The target is a glycosyltransferase family 2 protein from the bacterium Enorma; the sequence used may be only one of its domains.

Target, numbered sequentially from its first residue: MARAEGSRPQYTDSACTGRDGEVREAWRSAPLLALITPCFNEAEVLPIMIPRFVEELDRLAAAGSIAPASFLVLVDDGSNDETWSLIDAAAAANPGRVRGLHLGMNQGQQRALASGLASVRGKVDAAVTLDCDGQDDPSVLGIMVERYRAGFDVVCGVRSGRPADSAMKRATAHAFYRLLELIGGEVVFDHADFRLMASCVLDRLASVDDDRLYLRGLVPTLGFSLCTVAYERGERVAGDTRYSAQKMVRLALDGVRCALNMARRGK

Starting binder, a nanobody, also numbered sequentially: QVQLQESGGGLVQPGGSLRLSCAASGSDFSASFMGWYRQPPGKQREWVATISSNGFIMYADSVKGRFAISRDNAKNTVYLQMNDLKPEDTAVYYCNAYVQRKLSWGQGTQVTVSS

Every structure and every effect described here was computed by a structure prediction model, the effects from its score for the interface, and none has been confirmed by experiment.

## Mutant 1: Y98L

The edit Y98L, in CDR3, ranked lower than the starting sequence. Y98 had rested against the target's I48 and M49, on a helix, and V237, in a loop. L98 still touched I48 and V237 but no longer reached M49. Elsewhere, the binder's M58 picked up a contact with the target's I50, which did not make up the difference. Leucine is greasy enough for this patch, but it is smaller than tyrosine and has no aromatic ring, so it probably covered the patch less fully. The starting sequence stayed on as the parent sequence.

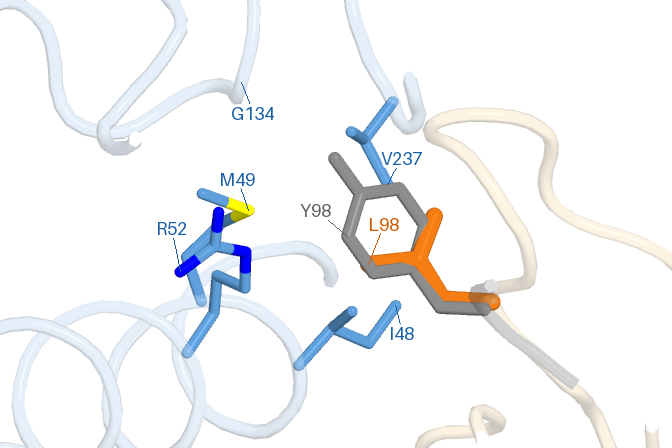
Close-up of Y98L with the target's I48, M49 and V237 among the residues drawn; the old side chain is gray, the new one orange and the target blue. These views use one predicted model apiece and draw its polar contacts as dashes; the text goes by what most predictions agree on, which may be fewer bonds.

## Mutant 2: N96Y

N96Y, also in CDR3, was a far poorer predicted binder than the parent sequence. N96 had been a marginal residue, only grazing the target's I48. The model could not settle on a reliable position for Y96, so there are no new contacts to interpret. Tyrosine is much bulkier than asparagine, and crowding is one possible reason, but the contacts do not show it. A residue that touches little can still be costly to replace. The edit was dropped.

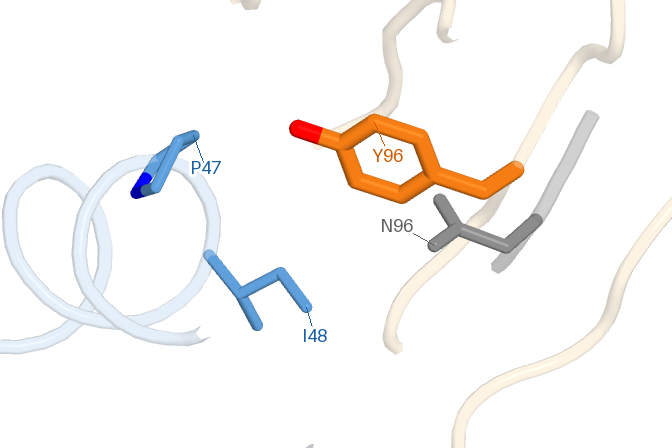
Close-up of N96Y, with the target's P47 and I48 drawn.

## Mutant 3: F33Y and S52G

Together, F33Y in CDR1 and S52G in CDR2 ranked higher than the parent sequence. The binder settled into a somewhat different pose. F33 had packed against the target's P51, R52 and E55; Y33 lay instead on P47, I48 and P51, further back along the same helix. Position 52 made only slight contact with P51 both before and after. Around them, T50 now packed on P51, F56 reached I50, and N54 formed a hydrogen bond with D58, while Y37 lost its bond to the backbone of E44. The new contacts in CDR2 may account for the gain, but the two edits came together and neither can claim it. Both were carried forward into the new parent sequence.

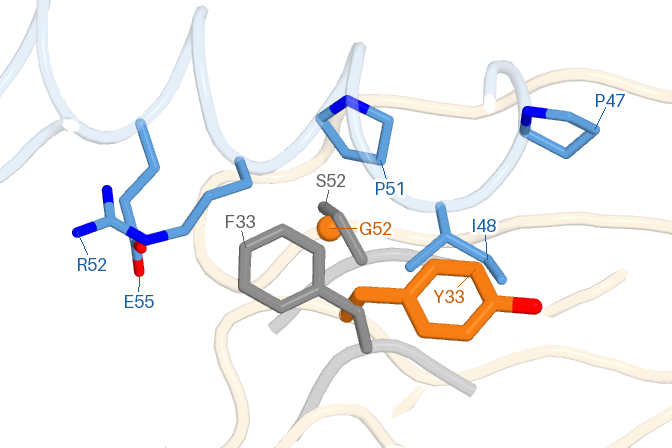
Close-up of F33Y and S52G, with the target's P47, I48, P51, R52 and E55 drawn.

## Mutant 4: T50V

Predicted affinity was far lower with T50V, an edit in CDR2. In the parent sequence, T50 did two jobs: its side chain hydrogen-bonded to the backbone of the target's P47, and it packed on P51. V50 kept only a faint touch on P47. Valine is close to threonine in size but has no hydroxyl group, so the missing hydrogen bond is the likeliest reason for the fall. The parent sequence kept its threonine.

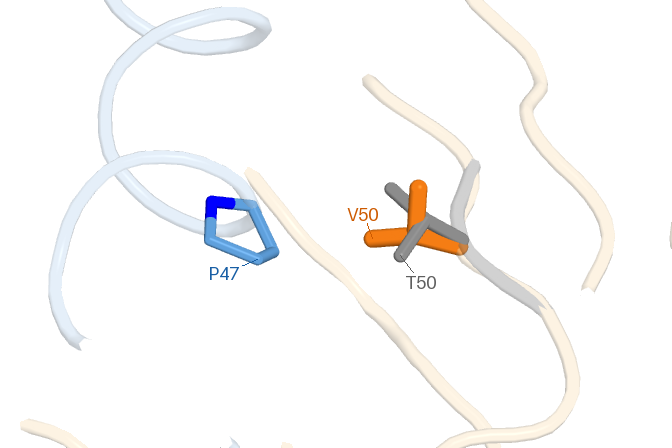
Close-up of T50V with the target's P47 drawn, the old binder laid onto the new pose.

## Mutant 5: F56M

F56M, in CDR2, ranked about level with the parent sequence. F56 packed on the target's I50, P51, V54 and N94, and M56 touched the same four residues. The neighboring M58 gained contacts with P47 and I50, with no clear benefit to the ranking. Methionine is long and apolar, so it can probably fill much the same space as phenylalanine here; the aromatic ring does not seem essential. With no advantage to show, the edit was not carried forward, and F56 stayed.

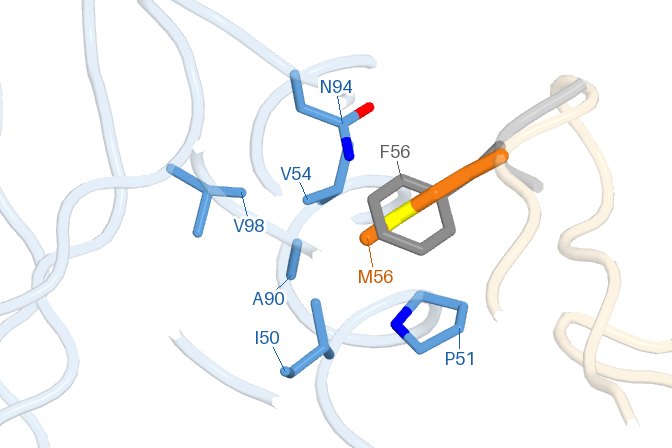
Close-up of F56M, with the target's I50, P51, V54 and N94 among the residues drawn.

## Mutant 6: N54Y and R101T

This pair, N54Y in CDR2 and R101T in CDR3, was expected to hurt badly: it ranked far below the parent sequence. N54 had hydrogen-bonded to the target's D58. R101 had held a whole loop region, with a salt bridge to D137, packing against that same residue, and hydrogen bonds to the backbone of G134, Q135 and E232. Neither new side chain was placed with confidence. Threonine is short and uncharged, so it could not have replaced the salt bridge, but the share of the loss due to each edit remains open. Both were discarded.

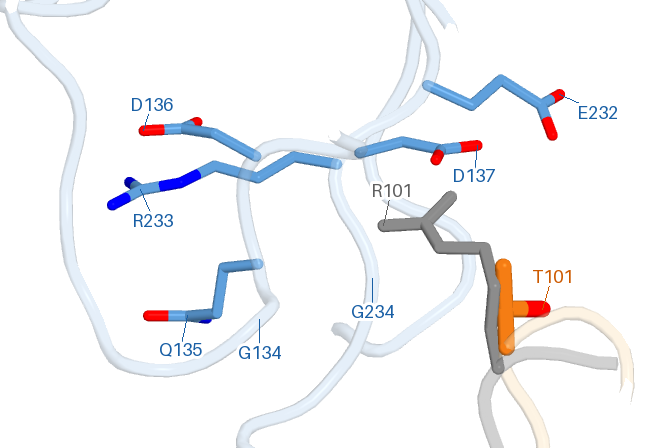
Close-up of R101T, with the target's G134, Q135, D137 and E232 among the residues drawn.

## Mutant 7: D28K and Y98I

D28K in CDR1, paired with Y98I in CDR3, ranked far lower than the parent sequence. Position 28 had no steady contact with the target as aspartate or as lysine. Y98 had packed on I48, M49, R52 and V237; I98 kept only R52. The pose shifted as well, and R101 lost its hydrogen bonds to the backbone of G134, Q135 and E232. On the framework side, Y37 bonded to the backbone of E44 and R45 formed a salt bridge with E44, but these did not rescue the ranking. The loss of CDR3 contacts fits the result, though the pair cannot show which edit set it off. The parent sequence stood.

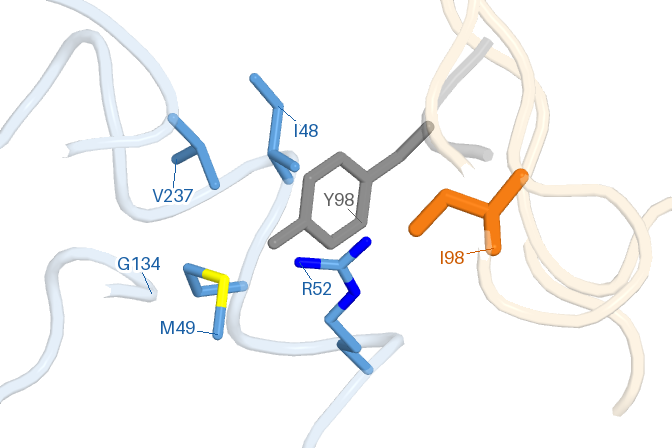
Close-up of Y98I, with the target's I48, M49, R52 and V237 among the residues drawn.

## Mutant 8: S32E and R101H

S32E in CDR1 and R101H in CDR3 made a far poorer predicted binder. S32 had only brushed the target's P51, R52 and E55, while R101 carried the salt bridge to D137 and the backbone hydrogen bonds around it. Neither E32 nor H101 was given a dependable position. Histidine is shorter than arginine and usually uncharged near neutral pH, so it is a weak stand-in beside an aspartate. Glutamate near E55 could also have added repulsion between like charges, and the pair does not separate the two effects. Neither edit was kept.

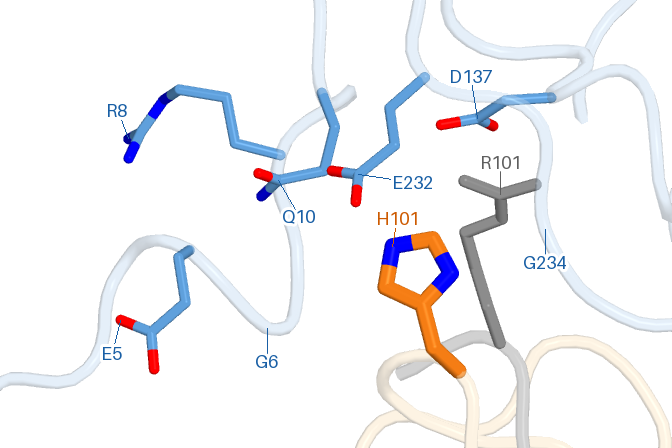
Close-up of R101H with the target's D137, E232 and G234 among the residues drawn, the variant laid onto the earlier design's pose.

## Mutant 9: T50P and R101Y

With T50P in CDR2 and R101Y in CDR3, predicted affinity dropped by a large margin. P50 packed on the target's P47 but lost the hydrogen bond that T50 had made to that residue's backbone, along with the contact with P51. Y101 still packed on D137 and found a hydrogen bond to S139, yet the salt bridge and the bonds to the backbone of G134, Q135 and E232 were gone. Y37 regained its bond to the backbone of E44. Neither proline nor tyrosine can restore the polar interactions that were removed, which probably explains the fall, in unknown shares. The parent sequence was unchanged.

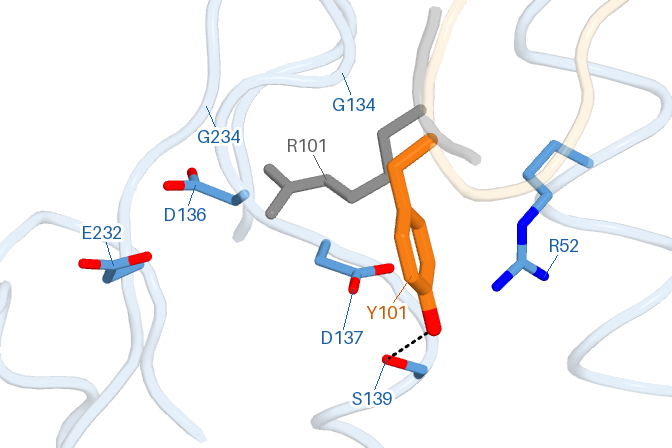
Close-up of R101Y, with the target's G134, D137, S139 and E232 among the residues drawn.

## Mutant 10: S32V

S32V, a single edit in CDR1, ranked far below the parent sequence. S32 had made only slight contact with the target's P51, R52 and E55, and V32 had no steady contact at all. The larger changes were next door. Y33 left P47 and I48, packed on R52, and formed hydrogen bonds with E55 and the backbone of P51, while T50 lost its packing on P51. On paper that is a mixed exchange, and the contacts do not explain so large a drop. Serine stayed at position 32.

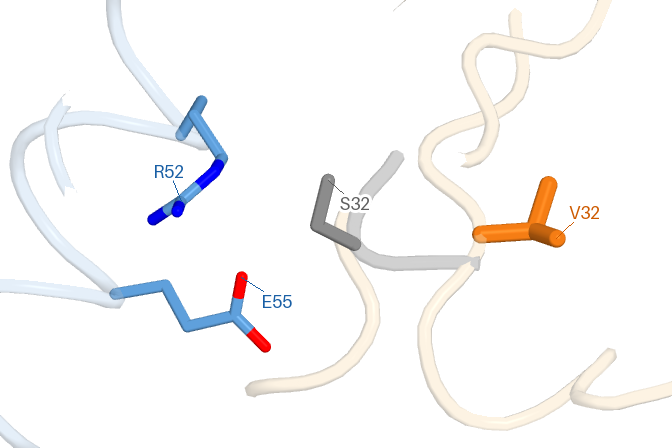
Close-up of S32V, with the target's R52 and E55 drawn.

## Mutant 11: D28Y and S32Q

The CDR1 pair D28Y and S32Q was another far poorer predicted binder than the parent sequence. D28 had no steady contact with the target, and S32 only skimmed P51, R52 and E55. Neither Y28 nor Q32 could be placed reliably, so the contacts give no explanation. Both new side chains are larger than the ones they replaced, and poor fit is a possibility, but the fault cannot be assigned to either. The edits were set aside.

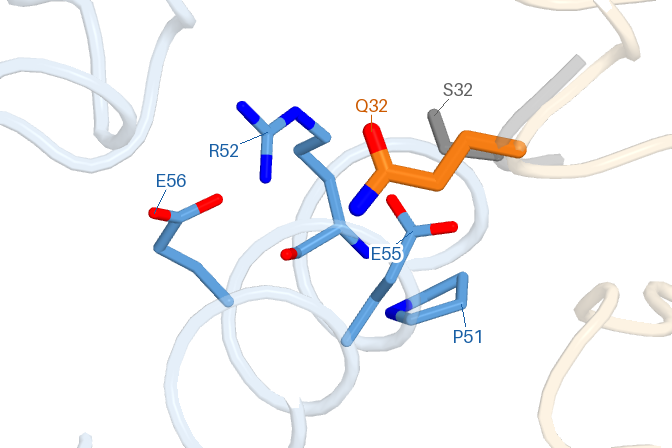
Close-up of S32Q with the target's P51, R52 and E55 among the residues drawn, the variant laid onto the earlier design's pose.

## Mutant 12: R101Y

Tested alone, R101Y still ranked far lower than the parent sequence. R101 had bridged to the target's D137 and hydrogen-bonded to the backbone of G134, Q135 and E232. This time Y101 had no trustworthy position. The single edit shows that changing R101 is enough for a large predicted loss, without any change at T50. Tyrosine can pack and hydrogen-bond, but it carries no positive charge to pair with D137, which is the probable reason. R101 was retained.

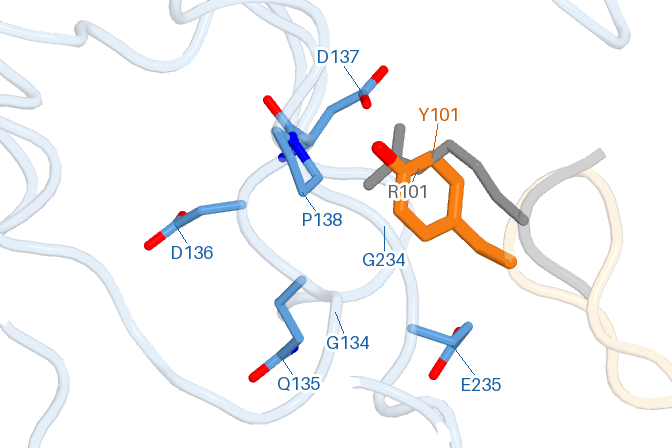
Close-up of R101Y with the target's G134, Q135 and D137 among the residues drawn, the variant laid onto the earlier design's pose.

## Mutant 13: Y98I

Y98I on its own was also expected to hurt, and by a large margin. Y98 had touched the target's I48, M49, R52 and V237; I98 held on to I48 and R52 but lost M49 and V237. So this edit alone is enough for a large drop, with D28 left as it was. Isoleucine, like leucine, is apolar but smaller than tyrosine and without a ring, and it probably leaves part of this patch uncovered. Tyrosine stayed in the parent sequence.

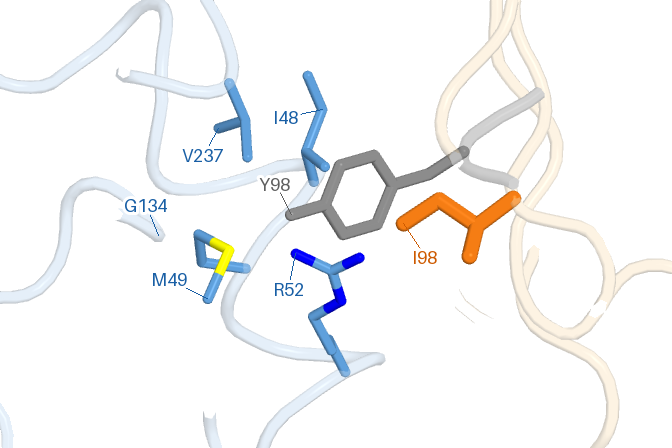
Close-up of Y98I, with the target's I48, M49, R52 and V237 among the residues drawn.

## Mutant 14: R101G

R101G ranked far below the parent sequence. Glycine has no side chain, so the edit removed everything that R101's side chain had supplied: the salt bridge and packing with the target's D137, and the hydrogen bonds to the backbone of G134, Q135 and E232. The model was not confident about where G101 itself lay. Losing both the charge and the length of arginine is reason enough to expect a weaker interface. The edit was rejected.

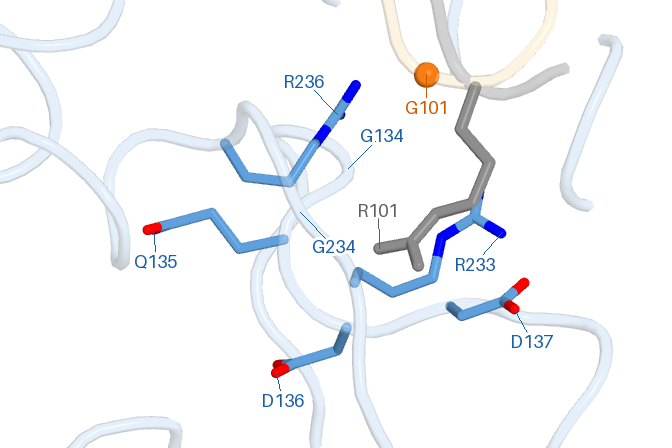
Close-up of R101G, with the target's G134, Q135 and D137 among the residues drawn.

## Mutant 15: Y33I

Y33I, in CDR1, was a better predicted binder than the parent sequence. Y33 had packed on the target's P47, I48 and P51; I33 packed on P51 and R52. Nearby, N54 came to rest on E55, F56 reached A93 and M58 touched I50, while Y98 gave up R52. Isoleucine is apolar and suits packing on P51, but the direct contacts did not grow, so the gain may owe more to the neighbors in CDR2. I33 was carried forward into a new parent sequence.

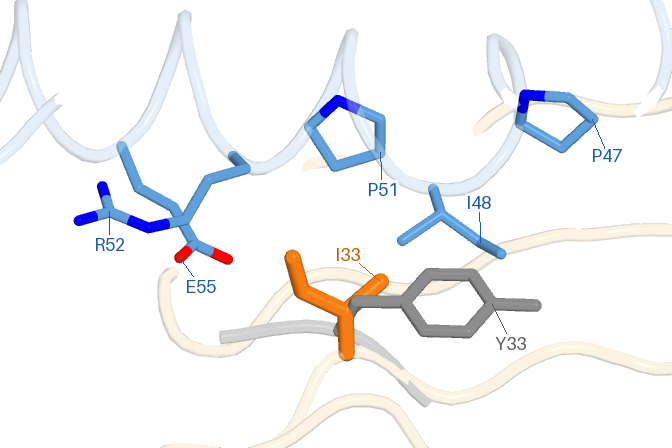
Close-up of Y33I, with the target's P47, I48, P51, R52 and E55 drawn.

## Mutant 16: T50I and F56T

T50I and F56T, both in CDR2, ranked far lower than the parent sequence. I50 packed on the target's P47 but lost the hydrogen bond to its backbone and the contact with P51. F56 had covered I50, P51, A93 and N94, whereas T56 barely reached N94. Some contacts appeared in exchange: Y37 bonded to the backbone of E44, the backbone of N54 bonded to E55, and M58 packed on P51. Threonine is probably too small to fill the space phenylalanine had occupied, though the lost bond at position 50 may matter as much. The parent sequence kept both residues.

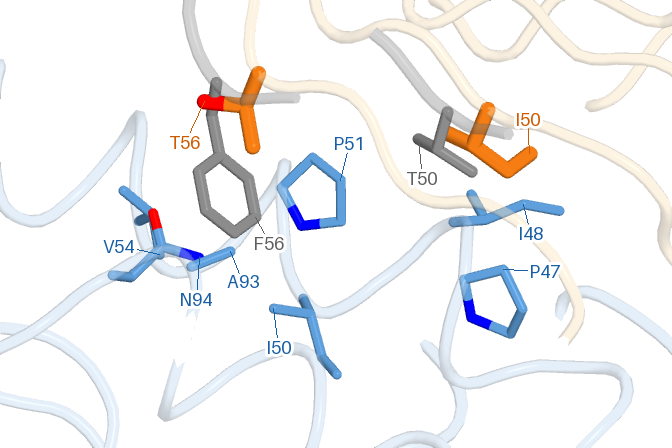
Close-up of T50I and F56T, with the target's P47, I50, P51, A93 and N94 among the residues drawn.

## Mutant 17: N54L

The CDR2 edit N54L ranked higher than the parent sequence. N54 had packed on the target's E55 and hydrogen-bonded to D58. L54 gave up the bond to D58 but packed on both E55 and R59, and its backbone bonded to E55. The backbone of G55 also bonded to E55, S53 formed a hydrogen bond with R59, and T50 packed on P47. Two small contacts went: F56 with A93, and M58 with A90. The wider set of contacts around E55 and R59 probably outweighed the lost bond. L54 was carried forward.

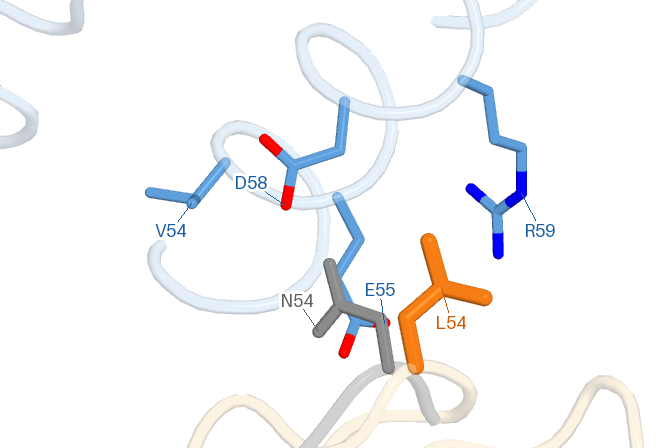
Close-up of N54L, with the target's E55, D58 and R59 among the residues drawn.

## The finished sequence

The best predicted binder was this last mutant, which ranked far higher than the starting sequence. It differs from the start by F33I, S52G and N54L.

Final binder: QVQLQESGGGLVQPGGSLRLSCAASGSDFSASIMGWYRQPPGKQREWVATIGSLGFIMYADSVKGRFAISRDNAKNTVYLQMNDLKPEDTAVYYCNAYVQRKLSWGQGTQVTVSS

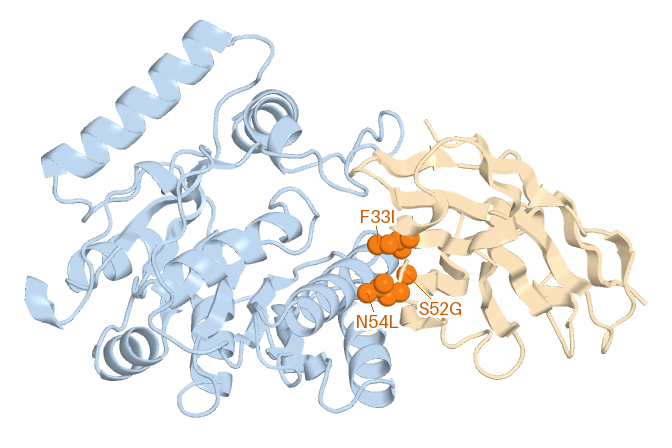
The whole final complex, with the target in pale blue, the binder in pale orange and the side chains that differ from the start as orange spheres.

## What this target wants from a binder

The predictions favor a binder that covers the target's helix from P47 to E55 with mostly apolar side chains and anchors itself in the loops around D137 and E232.

Position 101 calls for arginine. Tyrosine and glycine each cost a great deal alone, and threonine and histidine failed in pairs. Charge and length both appear to matter beside D137.

Position 50 favors threonine, which packs and also hydrogen-bonds to the backbone of P47. Valine alone lost heavily; proline and isoleucine, tested only in pairs, lost that bond too.

Position 98 favors tyrosine against I48 and V237. Leucine and isoleucine both ranked lower, so greasiness alone is not enough. Position 56 wants a large apolar side chain: phenylalanine and methionine were about equal, while threonine fell with a pair.

Position 33 is more flexible, with isoleucine the best predicted choice so far. At position 54, leucine ranked above asparagine; tyrosine was tried only alongside the loss of R101, so it remains unjudged. The benefit of glycine at 52 is also uncertain, since it arrived with F33Y.

Avoid disturbing S32 or N96 just because they touch little. S32V and N96Y each ranked far lower alone, for reasons the contacts leave unclear. D28 was changed only in losing pairs, so its own role is unknown. W47, M58 and L103 also line the apolar surface, but they were never edited, so their importance is suggested by contacts alone.